# Designing a nanobody against a peptidoglycan binding-like domain

The target, a peptidoglycan binding-like domain-containing protein from Streptomycetaceae: MRLDRIGKRAAVLMVTGLLGAGVCAGPAQASPSAGYIGDGYGNNSHGVWCVQHLVNDVAAGHGKGRPLAEDGVWGPNTKSWVRWYQGIDGRTQDGIVGRDTGGDLLLDGDQYYGGWNYCYTYVPSHF

The starting nanobody: QVQLQESGGGLVQAGGSLRLSCAASGNTSIINAMGWYRQAPGKEREFVAAISRGGNTLYADSVKGRFTISRDNAKNTVYLQMNSLKPEDTAVYYCASSSLDYWGQGTQVTVSS

Co-folded model of the target and the binder:
């Protein structure tokens, strides 16, 4: 098994960032190179917004309403609902959105922002 | 743990169709999304398609419009319908969980020109 060979997806978009003002235009390593989101990480506001939005999508489908403010600000309530999602997703409930949790959110949430769309740039995944 | 078993590979002429199946067994309650990857000789493994438990799908650009991923949750089985096959689709096709922790052993697809 080649579990560590996800680098092909990461390499498909060659590192020439689309993320910073004033850098060369070329596509970045989008979701595979996106920063992790959680306590102690940089917590880019677009990434946090995406986590909040996609978790709310899943929560709504589970009869929990949309419990998170989609304000792009990481805090204890956002961490708690990420841990809730990780529990139903069958993962360690560490409150960290890495490539496993992030990829599942991109697939489980709405496909307007998820999938290959807006949140693909900001949410880490293996694809 | 979880075991994944692919089937449906084979030899087909260009323009033809194949349907791959991936049956999951074991503790399948821990599997949310499933996907297909492929590896051609001398190339890196690449993403083909994924489907969430709820039926949301993603496709690589190279297969969009030609391949369709689907799942039957009652059978714990994911399918890949491959239409309009081209020689460049020749590869070993692997089914995997979204975490990439569980992989099948692969099924060969060969598209002759």
């Amino acid at each position: 098994m080649r579990l560590d060979r996800i680098g092909k997806r990461a390499a498909v978009l060659m590192v020439t960032g689309l993320l910073g003002a004033g850098v060369c235009a070329g596509p970045a390593q989008a979701s595979p190179s996106a920063g992790y989101i959680g306590d102690g990480y940089g917590n880019n506001s677009h990434g946090v917004w995406c986590v909040q939005h996609l978790v709310n999508d899943v929560a709504a489908g589970h009869g929990k309403g949309r419990p998170l403010a989609e304000d792009g600000v990481w805090g204890p309530n956002t961490k708690s609902w990420v841990r809730w999602y990780q529990g139903i997703d069958g993962r360690t409930q560490d409150g960290i959105v890495g490539r496993d949790t992030g990829g599942d959110l991109l697939l489980d949430g709405d496909q307007y922002y998820g999938g290959w769309n807006y949140c693909y740039t900001y949410v880490p995944s293996h694809f | 743990q979880v075991q994944l078993q692919e089937s449906g590979g084979g030899l087909v002429q260009a323009g033809g169709s194949l349907r791959l199946s991936c049956a999951a067994s074991g503790n399948t309650s821990i599997i949310n999304a499933m996907g297909w990857y492929r590896q051609a000789p001398g190339k890196e493994r690449e993403f083909v398609a994924a489907i969430s438990r709820g039926g949301n799908t993603l496709y690589a650009d190279s297969v969009k419009g030609r391949f369709t991923i689907s799942r039957d949750n009652a059978k714990n089985t994911v399918y890949l319908q491959m239409n309009s096959l081209k020689p460049e689709d020749t590869a070993v096709y692997y089914c995997a969980s979204s975490s990439l922790d569980y992989w099948g052993q692969g099924t060969q697809v060969t598209v002759s020109s």

The target site combines helix residues, including Asp89, Asp100, Asp104, Leu107 and Asp108, with loop residues such as Arg91, Trp116, His126 and Phe127. Numbering runs sequentially along each chain rather than following an antibody scheme.

The effect of each replacement is inferred from modelling, so structures and outcomes alike are computed, not measured. Replacements are always in the nanobody, and each design is built on and compared with the baseline, the best design so far.

## Ile30→Arg/Asn32→Arg/Ala33→Ser

In CDR1, Ile30 has no steady contact, Asn32 hydrogen-bonds to target Asp89 and Asp108, and Ala33 grazes target Leu107. Does this design hold the target more tightly?

Seemingly not; its predicted grip stays similar, and the baseline stands. Arg32 packs on target Asp89 and bonds to its backbone, while Arg30 and Ser33 make only glancing contacts. Arg32 may simply trade one polar attachment for another.

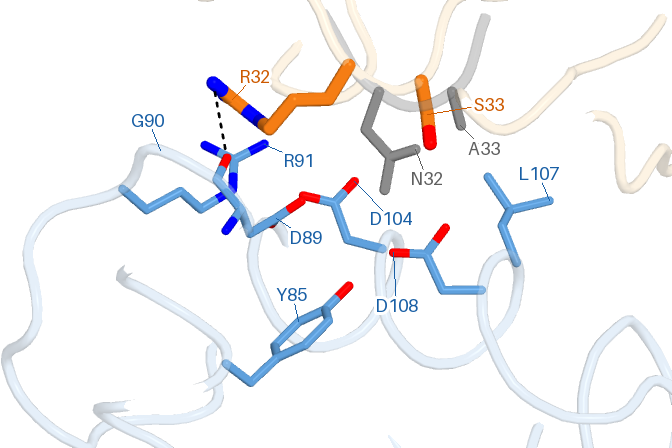
Asn32→Arg/Ala33→Ser near target Asp89, Asp104 and Asp108, with old side chains gray, new ones orange and target residues blue. In every panel, a dashed line is a polar contact in that particular model; a bond that most other predictions lack is treated as absent in the text.

## Thr28→Ser/Thr57→Ser/Asp101→Glu

Thr28 in CDR1 has no lasting contact, Thr57 in CDR2 brushes target Gln111, and Asp101 in CDR3 sits near the like-charged target Asp100. How is binding affected?

Positively, the prediction says, and this design becomes the baseline. Both serines behave like the threonines they replace, while Glu101 has no steady target contact. Its longer side chain may move the negative charge away and ease repulsion, though its contribution is not isolated.

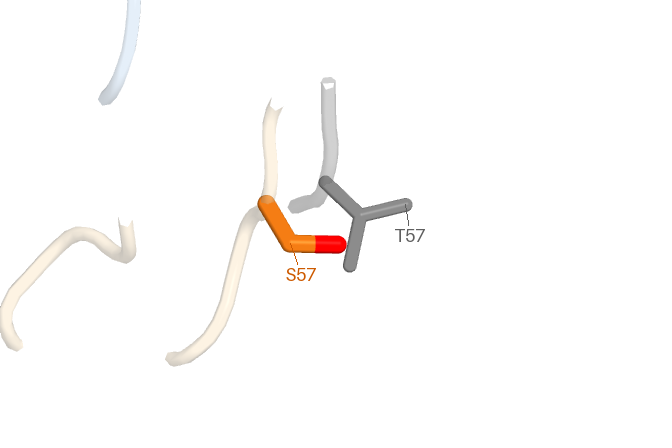
Thr57→Ser, with no target residue close enough to draw.

## Ser52→Lys/Leu58→Val/Leu100→Asn

In CDR2, Ser52 rests on target Leu107, and Leu58 packs against target Leu107, Gly115, Trp116 and Phe127. Leu100 in CDR3 lies on target His126. Is predicted binding increased, decreased or unchanged?

Greatly decreased, with no reliable pose. Lysine may crowd a tight spot, while valine and asparagine offer less nonpolar surface than leucine.

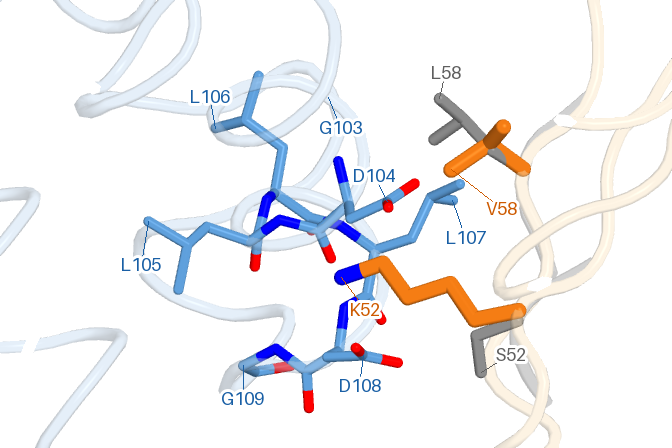
Leu58→Val/Ser52→Lys laid onto the baseline pose, near target Asp104, Leu107 and Asp108.

## Ala50→Val/Arg53→Val/Leu100→Tyr

CDR2's Ala50 packs on target Leu107, Arg53 has no steady partner, and Leu100 meets target His126. Does the grip tighten?

Seemingly not; it loosens in the prediction. Val50 adds target Phe127, Tyr100 keeps His126, and the nanobody's Asn32 gains packing on target Arg91. However, its Ser98 loses a hydrogen bond to target Asp104, which may outweigh the added packing.

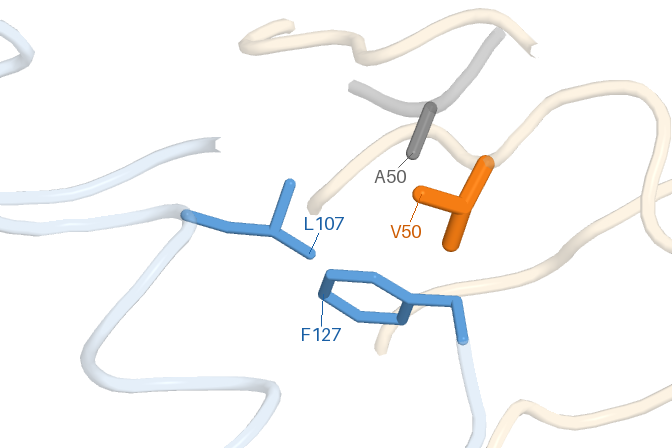
Ala50→Val beside target Leu107 and Phe127.

## Ile31→Pro/Ser99→Thr/Leu100→His

CDR1's Ile31 packs on target Gly90. CDR3's Ser99 skims target Arg91, Asp100 and His126, the last also Leu100's partner. What happens to binding?

It is predicted to suffer badly. Thr99 packs on target Arg91 and Asp100, and His100 keeps His126, but Pro31 loses its contact and the nanobody's Ser98 no longer bonds to target Arg91. The extra bulk at 99 may disturb that neighboring bond.

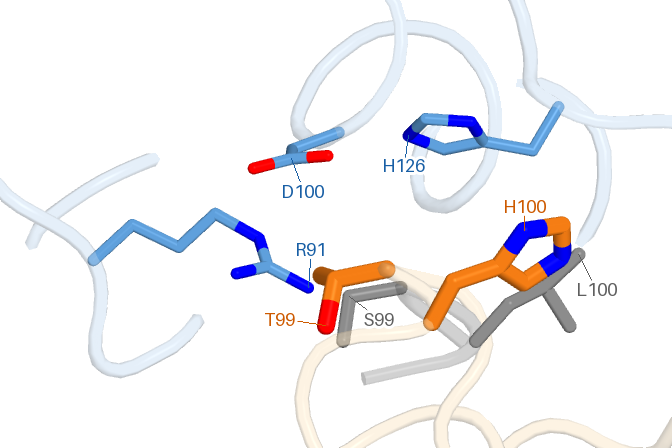
Ser99→Thr/Leu100→His beside target Arg91, Asp100 and His126.

## Ile31→Thr/Leu58→Val/Ser99→Arg

Ile31 touches target Gly90, Leu58 covers the target's nonpolar Leu107–Trp116–Phe127 patch, and Ser99 lies near target Arg91. Does computed binding rise, fall or stay level?

It falls sharply, and no convincing pose emerges. Valine may be too short for the patch, and arginine may be too bulky at 99.

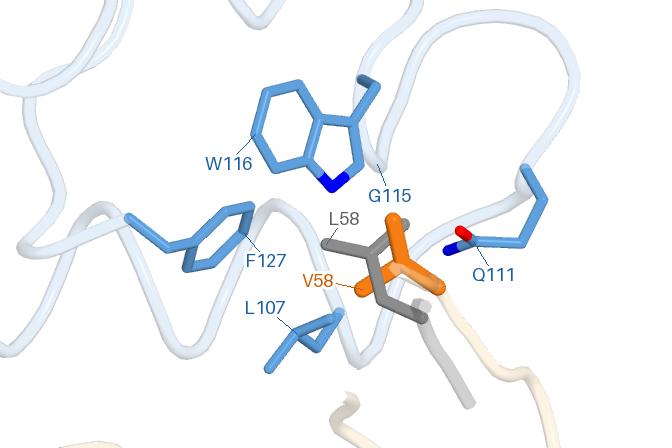
Leu58→Val facing target Leu107, Trp116 and Phe127.

## Leu58→Met/Leu100→Ile

These leucines contact the target's nonpolar patch and His126, respectively. Does the variant hold on more firmly?

Seemingly not; its modelled grip is far looser. Both new residues keep the old partners, and the nanobody's Ala50 even gains target Phe127. The contacts do not explain the loss.

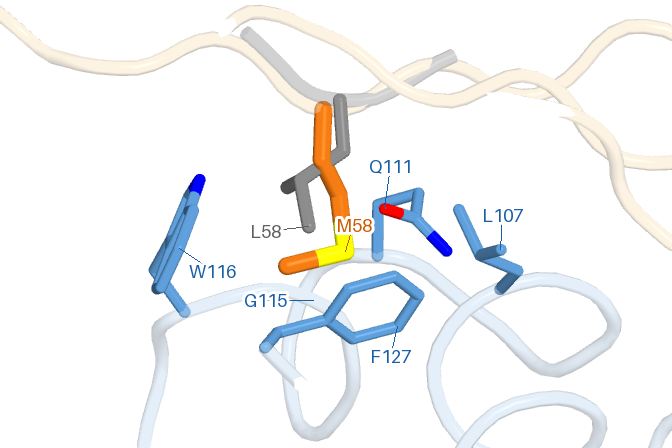
Leu58→Met facing target Leu107, Gly115, Trp116 and Phe127.

## Asn56→Val/Ser99→Tyr

CDR2's Asn56 bonds to the backbone of target Leu107 and packs on target Gln111, while Ser99 grazes target Arg91, Asp100 and His126. How is binding affected?

Very negatively in the prediction, which yields no dependable pose. Valine's side chain cannot hydrogen-bond, and tyrosine may overfill the space at 99.

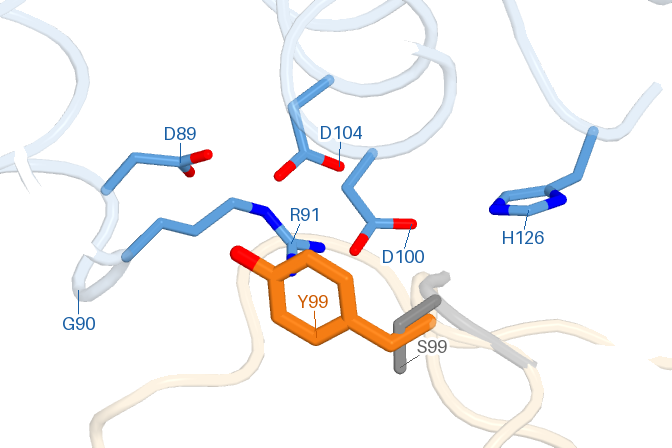
Ser99→Tyr laid onto the baseline pose, near target Arg91, Asp100 and His126.

## Asn32→Ile/Tyr59→Ile/Leu100→Pro

In this baseline, Asn32 brushes target Asp89, Arg91 and Asp104. CDR2's Tyr59 bonds through its backbone to target Trp116, and Leu100 rests on target His126. Is expected binding stronger, weaker or unchanged?

Much weaker, with the pose uncertain. Ile32 brings a nonpolar group to a charged surface, and proline may distort CDR3.

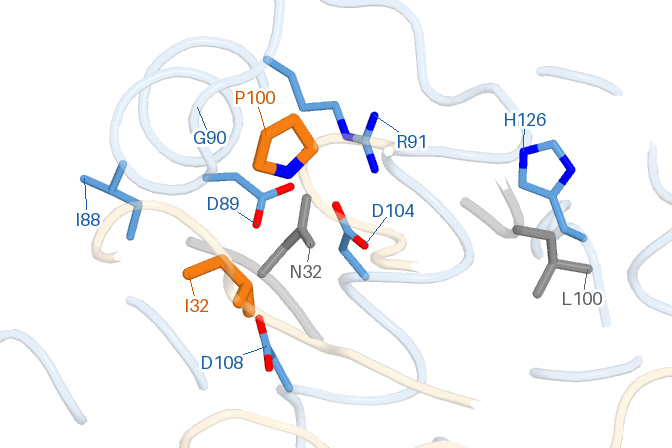
Asn32→Ile/Leu100→Pro near target Asp89, Arg91 and His126.

## Ser57→Gln/Leu58→Ile/Leu100→Asn

Ser57 skims target Gln111, Leu58 fills the nonpolar patch, and Leu100 contacts target His126. Is the target held more tightly?

Seemingly not; the predicted hold is far weaker, with no trustworthy pose. Isoleucine matches leucine's size but branches nearer the backbone, so shape may matter here, although Asn100 could also be responsible.

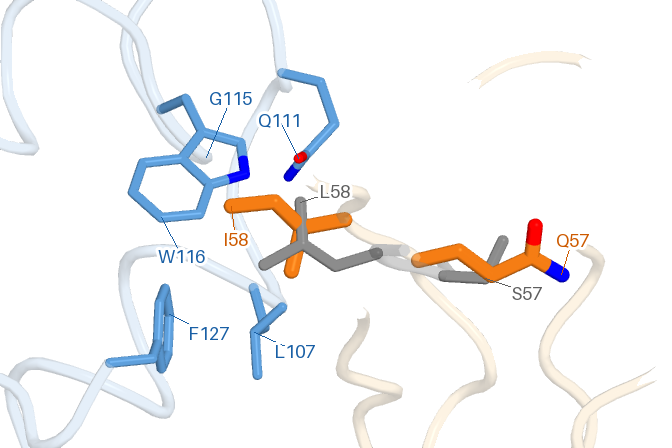
Leu58→Ile/Ser57→Gln near target Leu107, Gln111 and Trp116.

## Ala50→Ser/Leu58→Met/Ser99→Asp

Ala50 and Leu58 share target Leu107, while Ser99 sits near target Asp100. What is the effect on binding?

Strongly negative, by prediction, and the pose is unresolved. Serine adds polarity beside a nonpolar patch, and Asp99 may repel the target's aspartate.

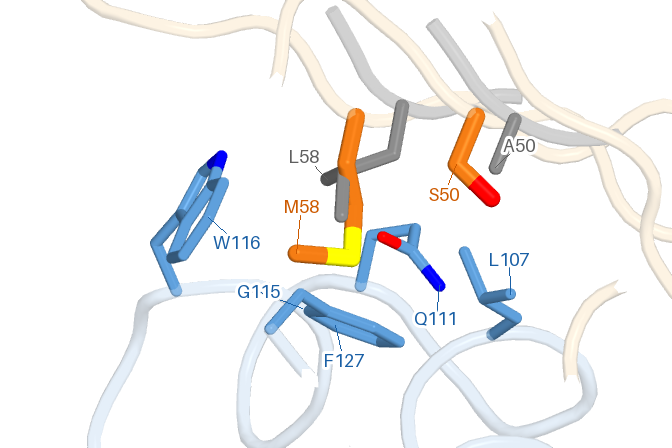
Leu58→Met/Ala50→Ser beside target Leu107, Trp116 and Phe127.

## Ser52→Ile/Arg53→Ser/Leu100→Tyr

Ser52 packs on target Leu107, Arg53 lacks a steady contact, and Leu100 touches target His126. Does predicted binding increase, decrease or hold steady?

It decreases steeply, leaving no credible pose. Tyr100 brings a smaller loss when paired with Val50 and Val53, so crowding by Ile52 may add to the damage.

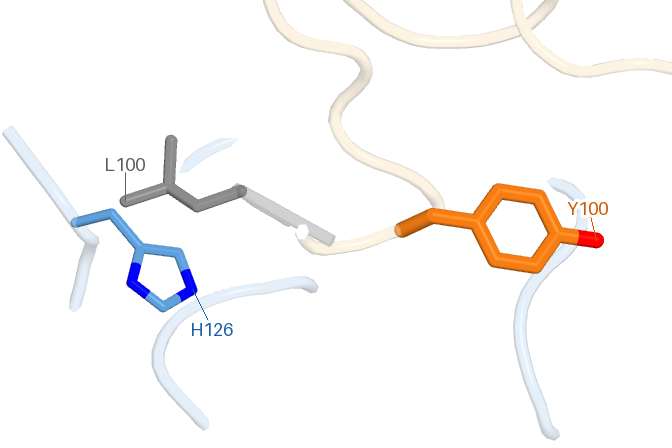
Leu100→Tyr laid onto the baseline pose, beside target His126.

## Ile31→Leu/Arg53→Trp/Leu58→Met

Ile31 rests on target Gly90, Arg53 has no regular partner, and Leu58 occupies the nonpolar patch. Does the grip improve?

Seemingly not; the computed grip loosens greatly and the pose shifts. Leu31 loses its contact, Trp53 only grazes target His62 and Asp108, and Met58 keeps its partners. Methionine's flexible chain may fit them less snugly.

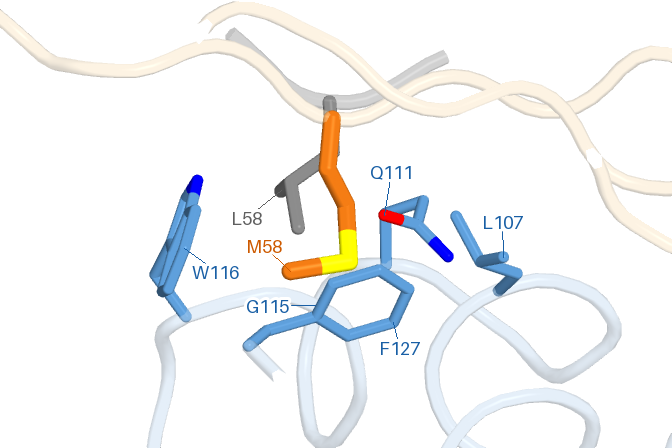
Leu58→Met near target Leu107, Trp116 and Phe127.

## Ala50→Gly/Ser99→Thr

Ala50 packs on target Leu107, and Ser99 lightly touches target Arg91, Asp100 and His126. How does binding respond?

Very poorly in the prediction, with no settled pose. One methyl group is removed and another added, suggesting that at least one position has little tolerance for a change in size.

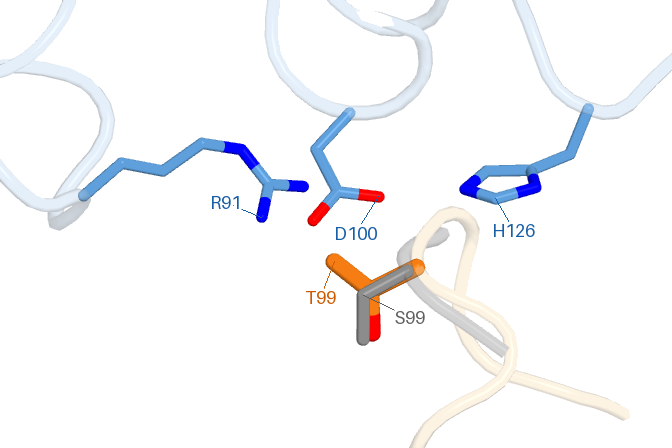
Ser99→Thr near target Arg91, Asp100 and His126.

## Tyr59→Thr/Leu100→Tyr

Tyr59's backbone bonds to target Trp116, and Leu100 packs on target His126. Is modelled binding increased, decreased or unchanged?

Decreased. Thr59 keeps the backbone bond, and Tyr100 both packs on His126 and bonds to its backbone. The nanobody's Ala50 loses target Leu107, however, so the new bond may come at the expense of fit elsewhere.

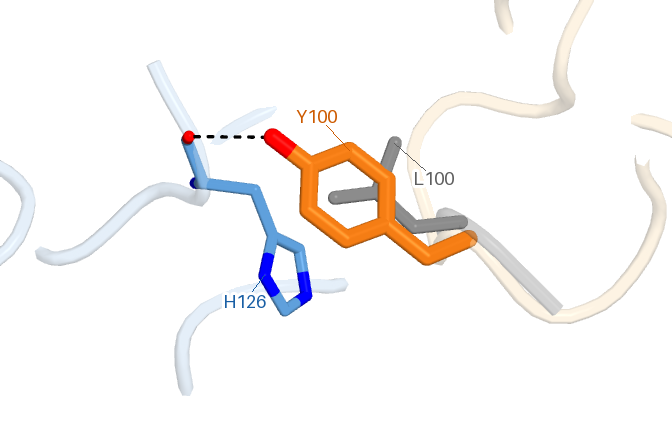
Leu100→Tyr beside target His126.

## Ala33→Thr/Gly54→Arg

Ala33 brushes target Asp104 and Leu107, while Gly54 in CDR2 has no steady contact. Does this design hold on more tightly?

Seemingly yes; its predicted grip is firmer, and it becomes the baseline. Thr33 hydrogen-bonds to target Asp104, and Arg54 packs on target Asp108. As the pose shifts, the nanobody's Ser52 bonds to Asp108, Asn32 packs on target Arg91, and Ala50 moves from target Leu107 to Phe127. Bonds from Asn56 to Leu107 and Ser98 to Asp104 are lost. A hydroxyl and a positive charge plausibly suit this acidic surface, though neither is tested alone.

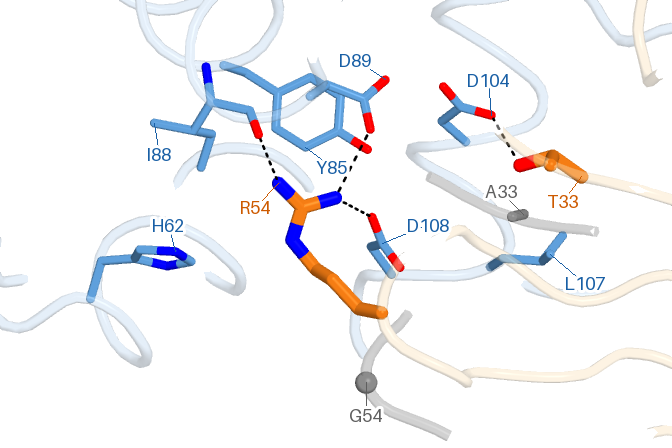
Gly54→Arg/Ala33→Thr near target Asp89, Asp104 and Asp108.

## Thr33→Gln/Ser52→Ala

Thr33 bonds to target Asp104, while Ser52 bonds to target Asp108 and packs on Leu107. How is binding affected?

Very negatively, the prediction indicates, and the pose moves. Gln33 bonds to target Asp89 and Asp108 but only packs on Asp104. Ala52 keeps Leu107 but cannot make serine's bond. The nanobody's Asn56 gains bonds to the target backbone, while Asn32 loses its packing on target Arg91. The short hydroxyl side chains may position the binder better.

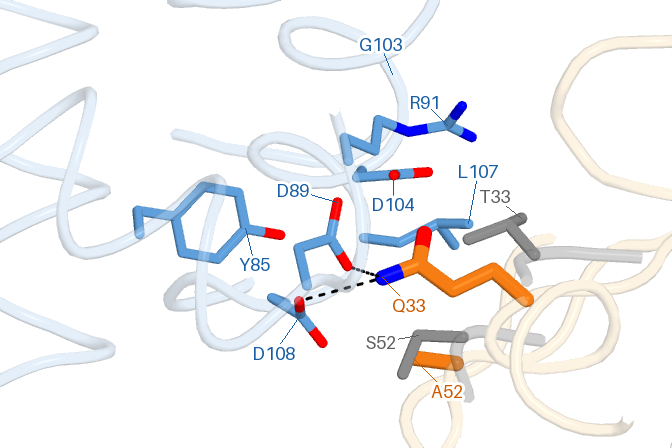
Thr33→Gln/Ser52→Ala near target Asp89, Asp104, Leu107 and Asp108.

## Ala50→Gly/Ser99→Gln/Leu100→Ile

Ala50 now packs on target Phe127, Ser99 grazes target Asp100 and His126, and Leu100 rests on His126. Does expected binding go up, go down or stay put?

It goes far down. Gly50 only skims target Leu107, Ile100 keeps His126, and Gln99 takes over Asn32's contacts with target Arg91 and the Asp89 backbone. The pose shifts and Ser52 loses its bond to target Asp108, so the longer glutamine may displace useful contacts.

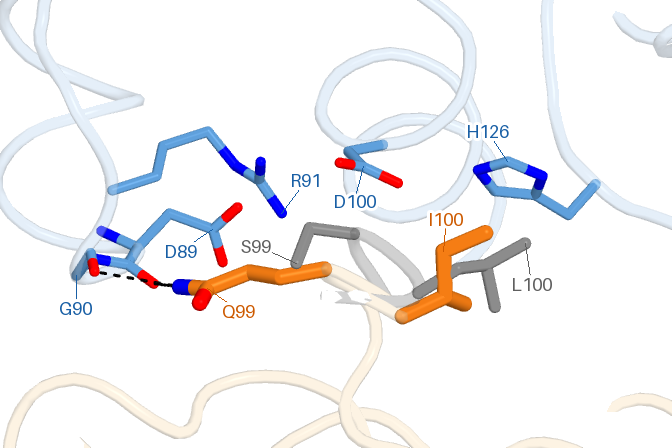
Ser99→Gln/Leu100→Ile near target Asp89, Arg91 and His126, with the old binder laid onto the new pose.

## Asn32→Ser/Ser52→Tyr/Leu58→Ile

Asn32 engages target Asp89 and Arg91, Ser52 engages target Leu107 and Asp108, and Leu58 covers the nonpolar patch. Does the hold strengthen?

Seemingly not; it is predicted to be far weaker, in a different pose. Ser32 has no steady contact, Tyr52 bonds to target His62 and packs on Ile88 and Asp89, and Ile58 moves to target His62 and Ile88. Leaving the nonpolar patch probably costs more than these contacts return.

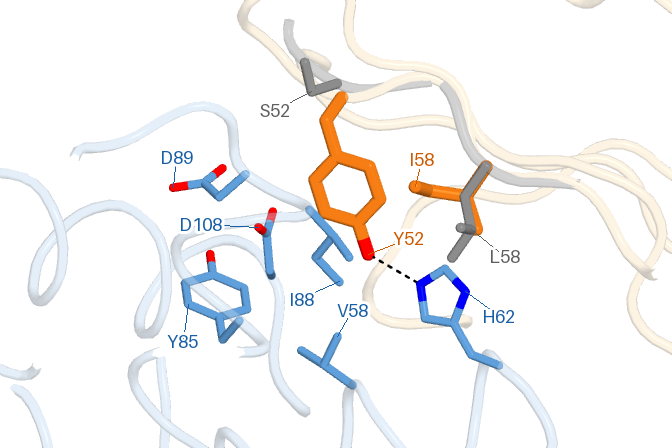
Ser52→Tyr/Leu58→Ile near target His62, Ile88 and Asp89, with the old binder laid onto the new pose.

## What this target wants from a binder

The best design carries Thr28→Ser/Ala33→Thr/Gly54→Arg/Thr57→Ser/Asp101→Glu. It has a confidently modelled interface and is predicted to bind far better than the start.

Its sequence: QVQLQESGGGLVQAGGSLRLSCAASGNSSIINTMGWYRQAPGKEREFVAAISRRGNSLYADSVKGRFTISRDNAKNTVYLQMNSLKPEDTAVYYCASSSLEYWGQGTQVTVSS

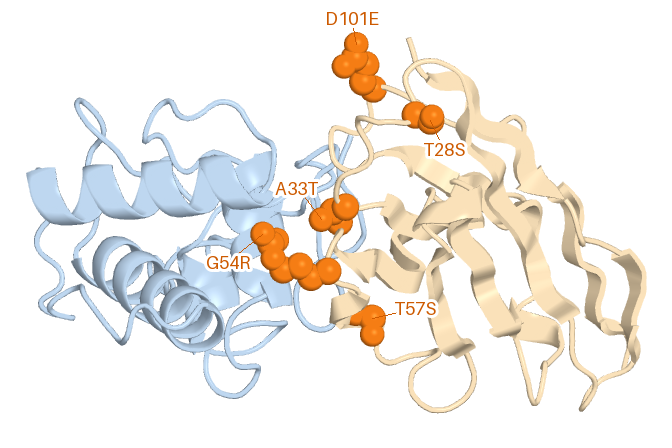
The final complex, with the target pale blue, the binder pale orange and side chains that differ from the start shown as orange spheres.

The predictions favor nonpolar packing on the target's Leu107–Trp116–Phe127 patch, supplied by the nanobody's Leu58, framework Phe47 and small Ala50, with Tyr59's backbone bonded to Trp116. Leu100 is favored against target His126.

On the target's charged face, they favor compact hydrogen-bonding side chains: Thr33 for Asp104, Ser52 and Asn56 for Asp108, Asn32 for the Asp89 backbone, and Ser98 for Arg91. Positive Arg53 and Arg54 lie against target Asp89 and Asp108.

They disfavor enlarging Ser52 or Ser99, changing Ile31 or Ala50, and swapping Leu58 or Leu100 even for similar residues. Negative charge close to target Asp100 also seems best avoided. Because replacements always come in groups, each preference remains an inference.